Substitutions in a minibinder for the ribonuclease VapC

A lone phenylalanine sits among aliphatic and charged side chains at a mostly helical site on VapC, a ribonuclease from Gammaproteobacteria and the target of this 65-residue minibinder. All structures and binding effects described here are computed, not measured.

Target sequence: MKLFLDACAVIYLIESHQEQGRKTRVLVDDARKANAQLAVSRLSFLECRVLPLKTRNAELLDCYDRFFRLPGLEIVELDTTVIDIATELRANHAGTLRTPDAIQLACALLSGADQFLTGDKKLAAIQEIKVIVV

Starting binder, the initial running best: NNRSEEEQAEALIEKYEGSESTFGAQLKIEEELAELGLSPLADDARDRARERNEARYDELERERQ

Predicted complex (target, then binder):
Amino acid sequence: MKLFLDACAVIYLIESHQEQGRKTRVLVDDARKANAQLAVSRLSFLECRVLPLKTRNAELLDCYDRFFRLPGLEIVELDTTVIDIATELRANHAGTLRTPDAIQLACALLSGADQFLTGDKKLAAIQEIKVIVV
Amino acid sequence: NNRSEEEQAEALIEKYEGSESTFGAQLKIEEELAELGLSPLADDARDRARERNEARYDELERERQ
């Protein structure tokens, strides 16, 4: 079993002590206990670190660096295969799927993830993968 | 001022389970416990944290209803 987290799920996991953060942590801890694989996109490494870099938050940057070095974490790189899949996703969901979301979903599909974890309720309509909204 | 490994482990677990401990800080503590050969203690602490987060999530859901 492989659980893919989009950028907002990673941010909830690392930064949030509220309802969505707690739900995300429960799901991630359950996956780790079951020895399930975790996967993220390299795009999330960008998205998670913009504000911490801008604000010079070294402690928070260390948290993200440590998460992205978590043993067993799969990081899906952004290559032409990912872009081709994201293009097809946008074409099939014209007018409703934004490019960053299409790239995240493409990475999840390419990784062979069983579940896609997001904070965006609009992605619940995606049928190509099982979407879990936190 | 030097601590025994037992005192170090106790301090790390206390910090791990603290109400202000972030997931990133917990990962760092897991690494430190592993370096001391104490991964089972880290596993136990993670299980307890998971249970607390589930209980707190359930409580917050009830308050929303």
């Amino acid at each position: 079993m492989k659980l893919f987290l989009d950028a907002c799920a990673v941010i909830y996991l690392i930064e949030s002590h509220q309802e969505q953060g707690r739900k995300t942590r429960v799901l991630v801890d359950d996956a780790r206990k079951a020895n399930a694989q975790l996967a993220v996109s390299r795009l999330s490494f960008l998205e998670c670190r913009v504000l911490p870099l801008k604000t010079r938050n070294a402690e928070l940057l260390d948290c993200y660096d440590r998460f992205f070095r978590l043993p067993g974490l799969e990081i899906v790189e952004l290559d032409t295969t990912v872009i081709d899949i994201a293009t097809e996703l946008r074409a099939n969901h014209a007018g409703t799927l934004r490019t960053p979301d299409a790239i995240q979903l493409a990475c999840a599909l390419l990784s062979g993830a069983d579940q896609f974890l997001t904070g965006d309720k609009k992605l619940a309509a995606i049928q190509e993968i099982k979407v879990i909204v936190v | 001022n030097n601590r025994s490994e037992e005192e170090q482990a106790e301090a790390l677990i206390e910090k791990y389970e603290g109400s202000e401990s972030t997931f990133g800080a917990q990962l760092k503590i897991e690494e430190e416990l592993a370096e001391l050969g104490l991964s089972p203690l880290a596993d136990d602490a993670r299980d307890r944290a998971r249970e607390r987060n589930e209980a707190r999530y359930d409580e917050l859901e009830r308050e929303r209803q």

1. Phe23, in binder helix 2, packs against target Leu13, Ile14 and Phe67. What does F23D do? Prediction: The substitution is predicted to be very harmful, and the variant cannot be placed reliably on the target. Aspartate probably suits this hydrophobic patch poorly, being both small and charged.

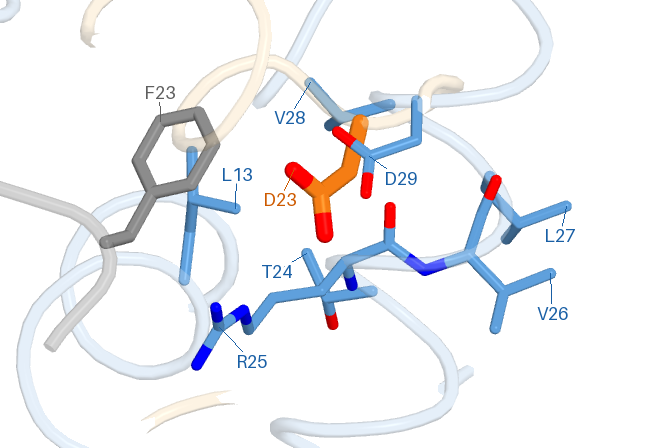
F23D overlaid on the earlier pose, with the old side chain gray, the new one orange and target residues, including Leu13, Arg25 and Val28, blue. The close-ups each come from a single predicted structure, whose polar contacts are dashed; the text goes by what most predictions agree on, which may be fewer bonds.

2. Binder loop residue Glu20 only grazes target His17. How does E20K fare? Prediction: Predicted binding is reduced, and no dependable binding mode emerges. So faint a contact does not explain the loss.

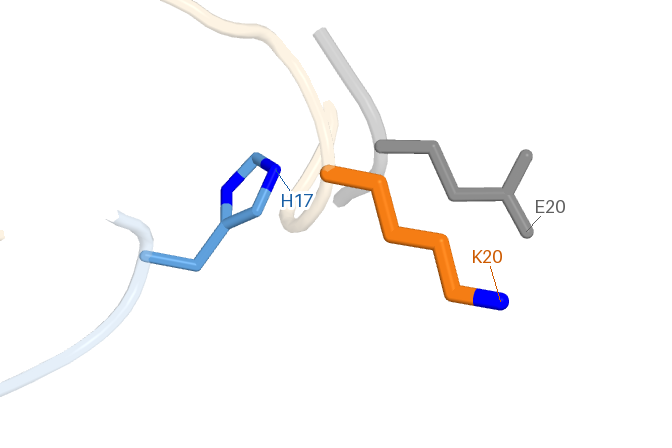
E20K beside target His17.

3. Tyr57, in binder helix 3, rests against target Glu19 and Lys23. Does removing its hydroxyl with Y57F matter? Prediction: The change is predicted to impair binding, leaving the binder's placement uncertain. The hydroxyl may make the ring a better neighbor for these charged residues.

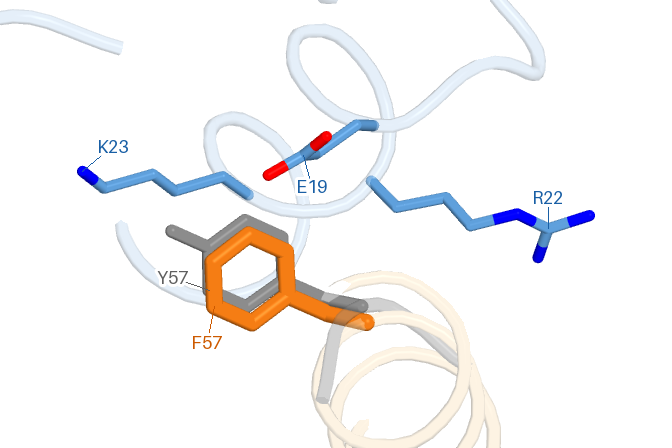
Y57F with target Glu19, Arg22 and Lys23.

4. Glu31, in binder helix 2, forms a salt bridge with target Arg66. What follows from E31I? Prediction: Predicted binding is greatly reduced, so the starting design remains the running best. The variant finds no convincing fit, plausibly because isoleucine cannot pair with the arginine's charge.

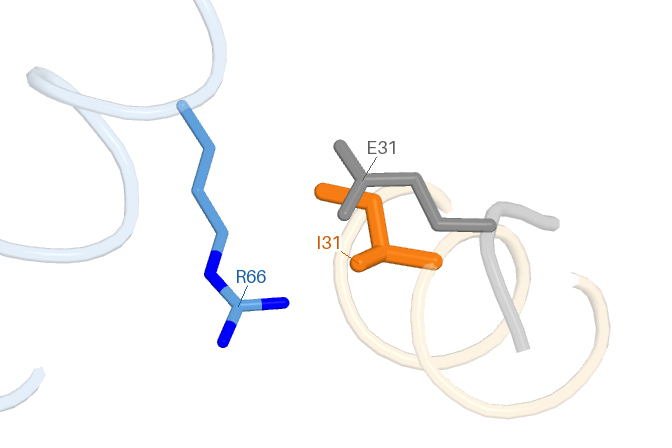
E31I beside target Arg66.

5. Arg50, in binder helix 3, lies against target Val26 and Asp29 and forms a salt bridge with Asp30. What is the effect of R50N? Prediction: It is predicted to improve binding greatly, and this variant becomes the running best. Asn50 merely brushes target Arg25, but the binder shifts. Its Glu20 gains hydrogen bonds to target His17 and Asn57, while nearing the like-charged Glu59. Binder Lys28 escapes repulsion from target Arg66, although binder Arg46 and Asn53 lose interactions. The shorter side chain may allow a better overall seating.

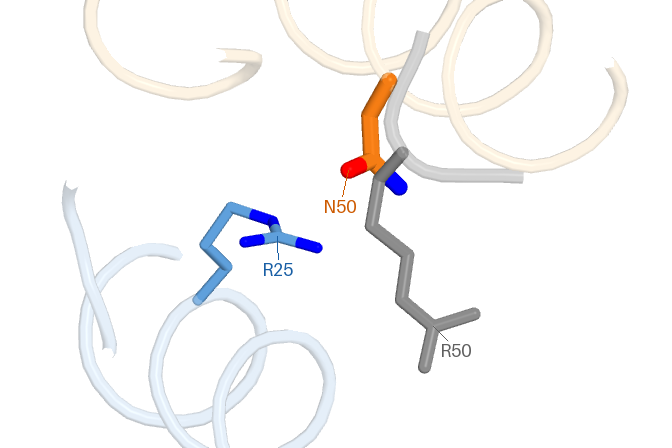
R50N near target Arg25, with the old binder overlaid on the new pose.

6. Binder Glu20 now makes backbone hydrogen bonds with target His17 and Glu59, hydrogen-bonds to Asn57, and packs against Leu60 and the like-charged Glu59. What does E20K do in this setting? Prediction: The substitution is predicted to be harmful. Lys20 keeps only the backbone bond to His17, suggesting that glutamate's fit outweighs its repulsion from Glu59.

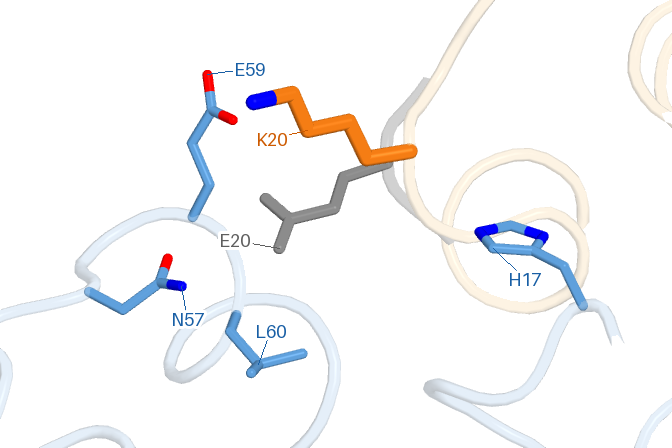
E20K with target His17, Asn57, Glu59 and Leu60.

7. Glu30, in binder helix 2, makes a salt bridge to target Arg32. What happens when E30K reverses its charge? Prediction: Predicted binding is sharply reduced, and the modelled complex becomes unreliable. An attraction has probably turned into a repulsion.

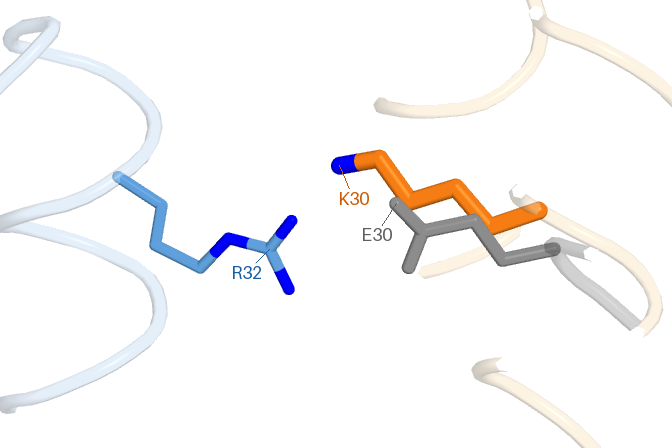
E30K beside target Arg32.

8. Thr22, in binder helix 2, leans on target Arg25. How does T22I compare with the running best? Prediction: It is predicted to be helpful and is carried forward with R50N. Ile22 packs against both target His17 and Arg25, likely helped by its larger nonpolar surface. Elsewhere, binder Lys28 gains a salt bridge to target Glu59, while binder Asp43 loses its packing against target Lys33.

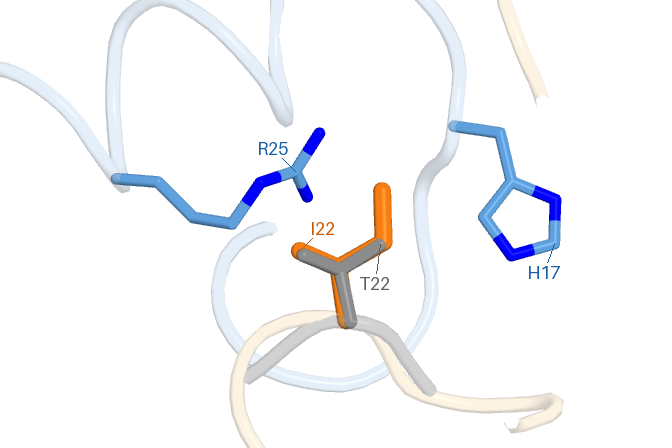
T22I with target His17 and Arg25.

9. Arg46, in binder helix 3, sits near another positive charge, target Arg32. What comes of removing the side chain with R46G? Prediction: This is predicted to impair binding severely, with no trustworthy placement for the variant. The contacts do not account for the result, but glycine's flexibility may destabilize the helix.

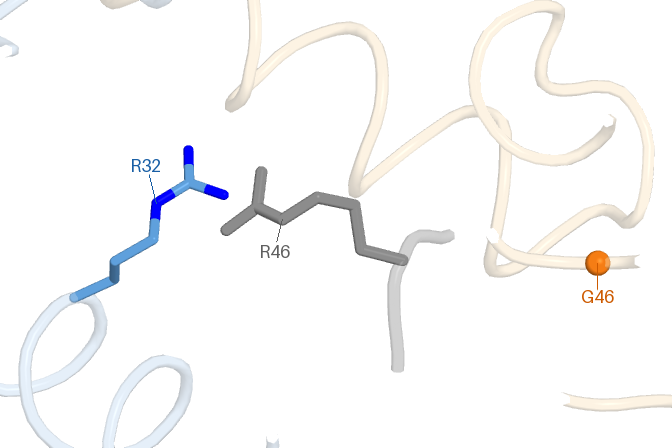
R46G overlaid on the earlier pose, near target Arg32.

10. Lys28, in binder helix 2, pairs with target Glu59 and packs against Arg66. What does K28Y bring? Prediction: Predicted binding is much reduced. Tyr28 hydrogen-bonds to target Asp62 and packs against Asp62, Cys63 and Arg66, but the salt bridge disappears, as does the packing of binder Glu31 against Arg66. The ring's new contacts apparently cannot repay those losses.

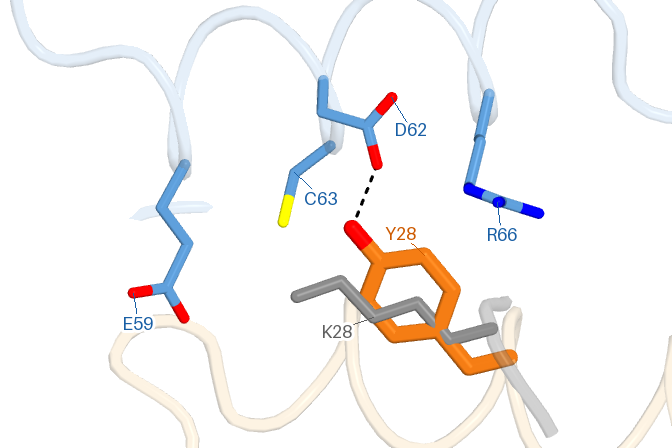
K28Y with target Glu59, Asp62, Cys63 and Arg66.

11. Binder Ile22 lies against target His17 and Arg25. What if I22A trims it to a methyl group? Prediction: The change is predicted to be very harmful. Ala22 loses His17 and scarcely reaches Arg25, so it is probably too short to cover this surface.

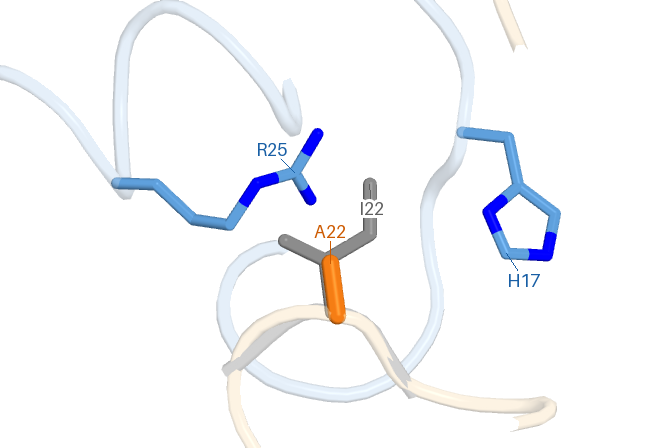
I22A with target His17 and Arg25.

12. Binder Phe23 now contacts target Leu13, Ile14, Arg25, Val28 and Phe67. How does F23S fare? Prediction: It is predicted to impair binding greatly, and the binder's position becomes uncertain. Small, polar serine presumably leaves the space occupied by the ring unfilled.

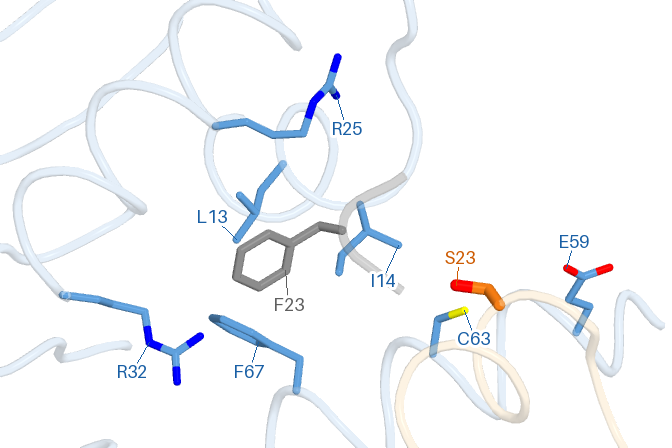
F23S overlaid on the earlier pose, with target residues including Leu13, Ile14, Arg25 and Phe67.

13. With binder Phe23 in that same largely hydrophobic patch, what does adding a hydroxyl through F23Y do? Prediction: Predicted binding is improved, and F23Y joins R50N and T22I in the running best. Tyr23 still packs against target Leu13, Ile14 and Arg25, gives up Val28 and Phe67, and hydrogen-bonds to Arg32. Binder Arg46 also gains a salt bridge to target Asp29. The benefit may come from adding polar interactions while keeping an aromatic ring.

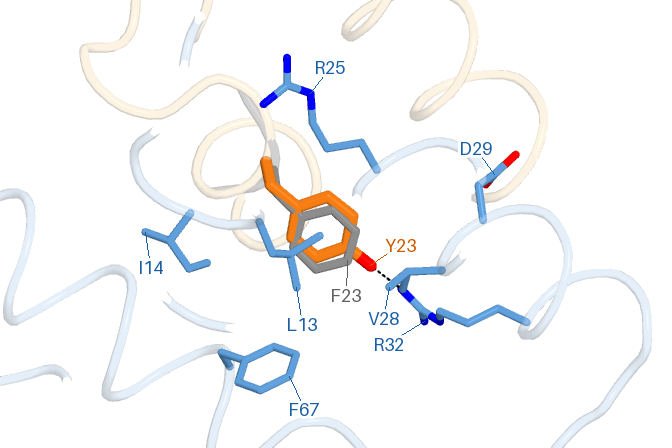
F23Y with target residues including Leu13, Ile14, Arg25, Asp29 and Arg32.

14. Binder Ile22 offers a nonpolar face to target His17 and Arg25. What is the effect of I22K? Prediction: The substitution is predicted to be highly harmful. Lys22 only skims target Ile14, His17 and Arg25. Binder Glu54 and Asp58 lose salt bridges to target Arg25 and Arg22, respectively, and binder Tyr57 comes away from His17. Binder Glu20 gains a backbone hydrogen bond to target Glu59 but nears its charge. A flexible, positive side chain probably packs poorly beside Arg25.

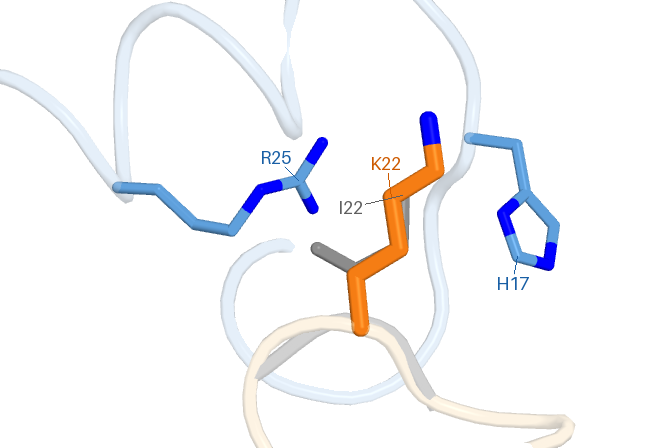
I22K with target His17 and Arg25.

15. Binder Tyr23 rests on target Leu13, Ile14 and Arg25 and hydrogen-bonds to Arg32. What follows from Y23E? Prediction: Predicted binding is greatly reduced, and no credible arrangement of the complex remains. Glutamate could in principle pair with the arginines but, like aspartate and serine, it likely cannot replace the ring's packing.

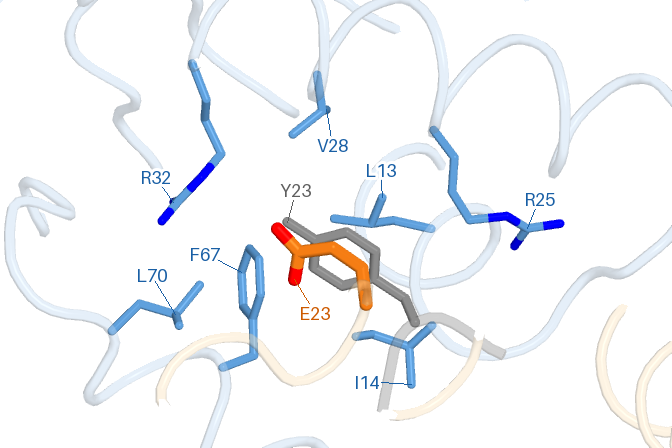
Y23E with target residues including Leu13, Ile14, Arg25 and Arg32.

16. Binder Ile22 still spans target His17 and Arg25. Does shortening it by one carbon with I22V matter? Prediction: The change is predicted to impair binding strongly and is not kept. Val22 packs only against Arg25, and binder Glu20 approaches the like charge of target Glu59. Valine, like threonine and alanine, seems to lack the reach for His17.

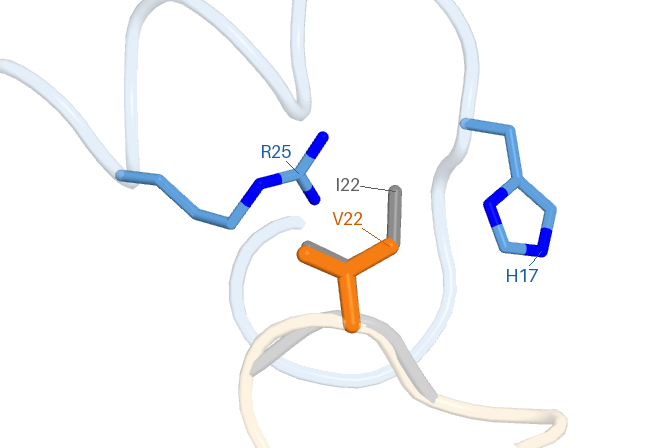
I22V with target His17 and Arg25.

The best design overall is T22I+F23Y+R50N. Its interface is modelled with confidence, and its predicted binding is greatly improved over the start.

Final sequence: NNRSEEEQAEALIEKYEGSESIYGAQLKIEEELAELGLSPLADDARDRANERNEARYDELERERQ

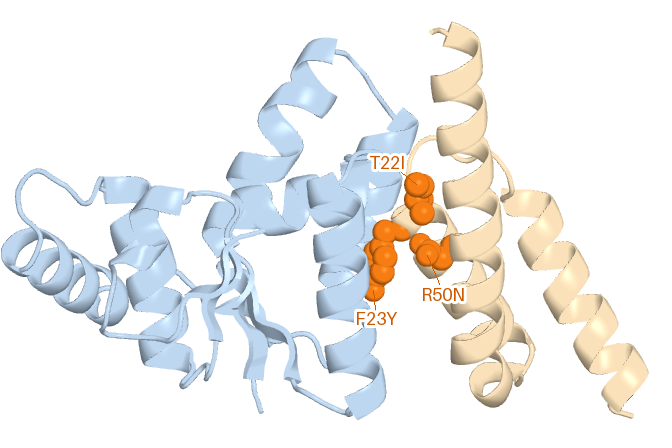
The final complex, with the target pale blue, the binder pale orange and the side chains of T22I+F23Y+R50N as orange spheres.

For this target, the predictions favor an aromatic ring at binder position 23 against target Leu13 and Ile14, preferably tyrosine, which also hydrogen-bonds to Arg32. At binder position 22 they favor isoleucine, nonpolar and long enough to cover target His17 and Arg25. Asparagine is preferred to arginine at binder position 50, apparently for the seating it permits.

Around this center, the predictions favor complementary polar groups: binder Glu30 with target Arg32, binder Glu31 with target Arg66 and Arg69, binder Lys28 with target Glu59, and binder Glu20 with target Asn57. In the final model, binder Glu54 and Asp58 also pair with target arginines, though neither is varied. The predictions argue against small or acidic side chains at binder position 23, shorter or positive ones at 22, lysine at 20 or 30, tyrosine at 28, isoleucine at 31, glycine at 46 and, at least in the starting pose, phenylalanine at 57.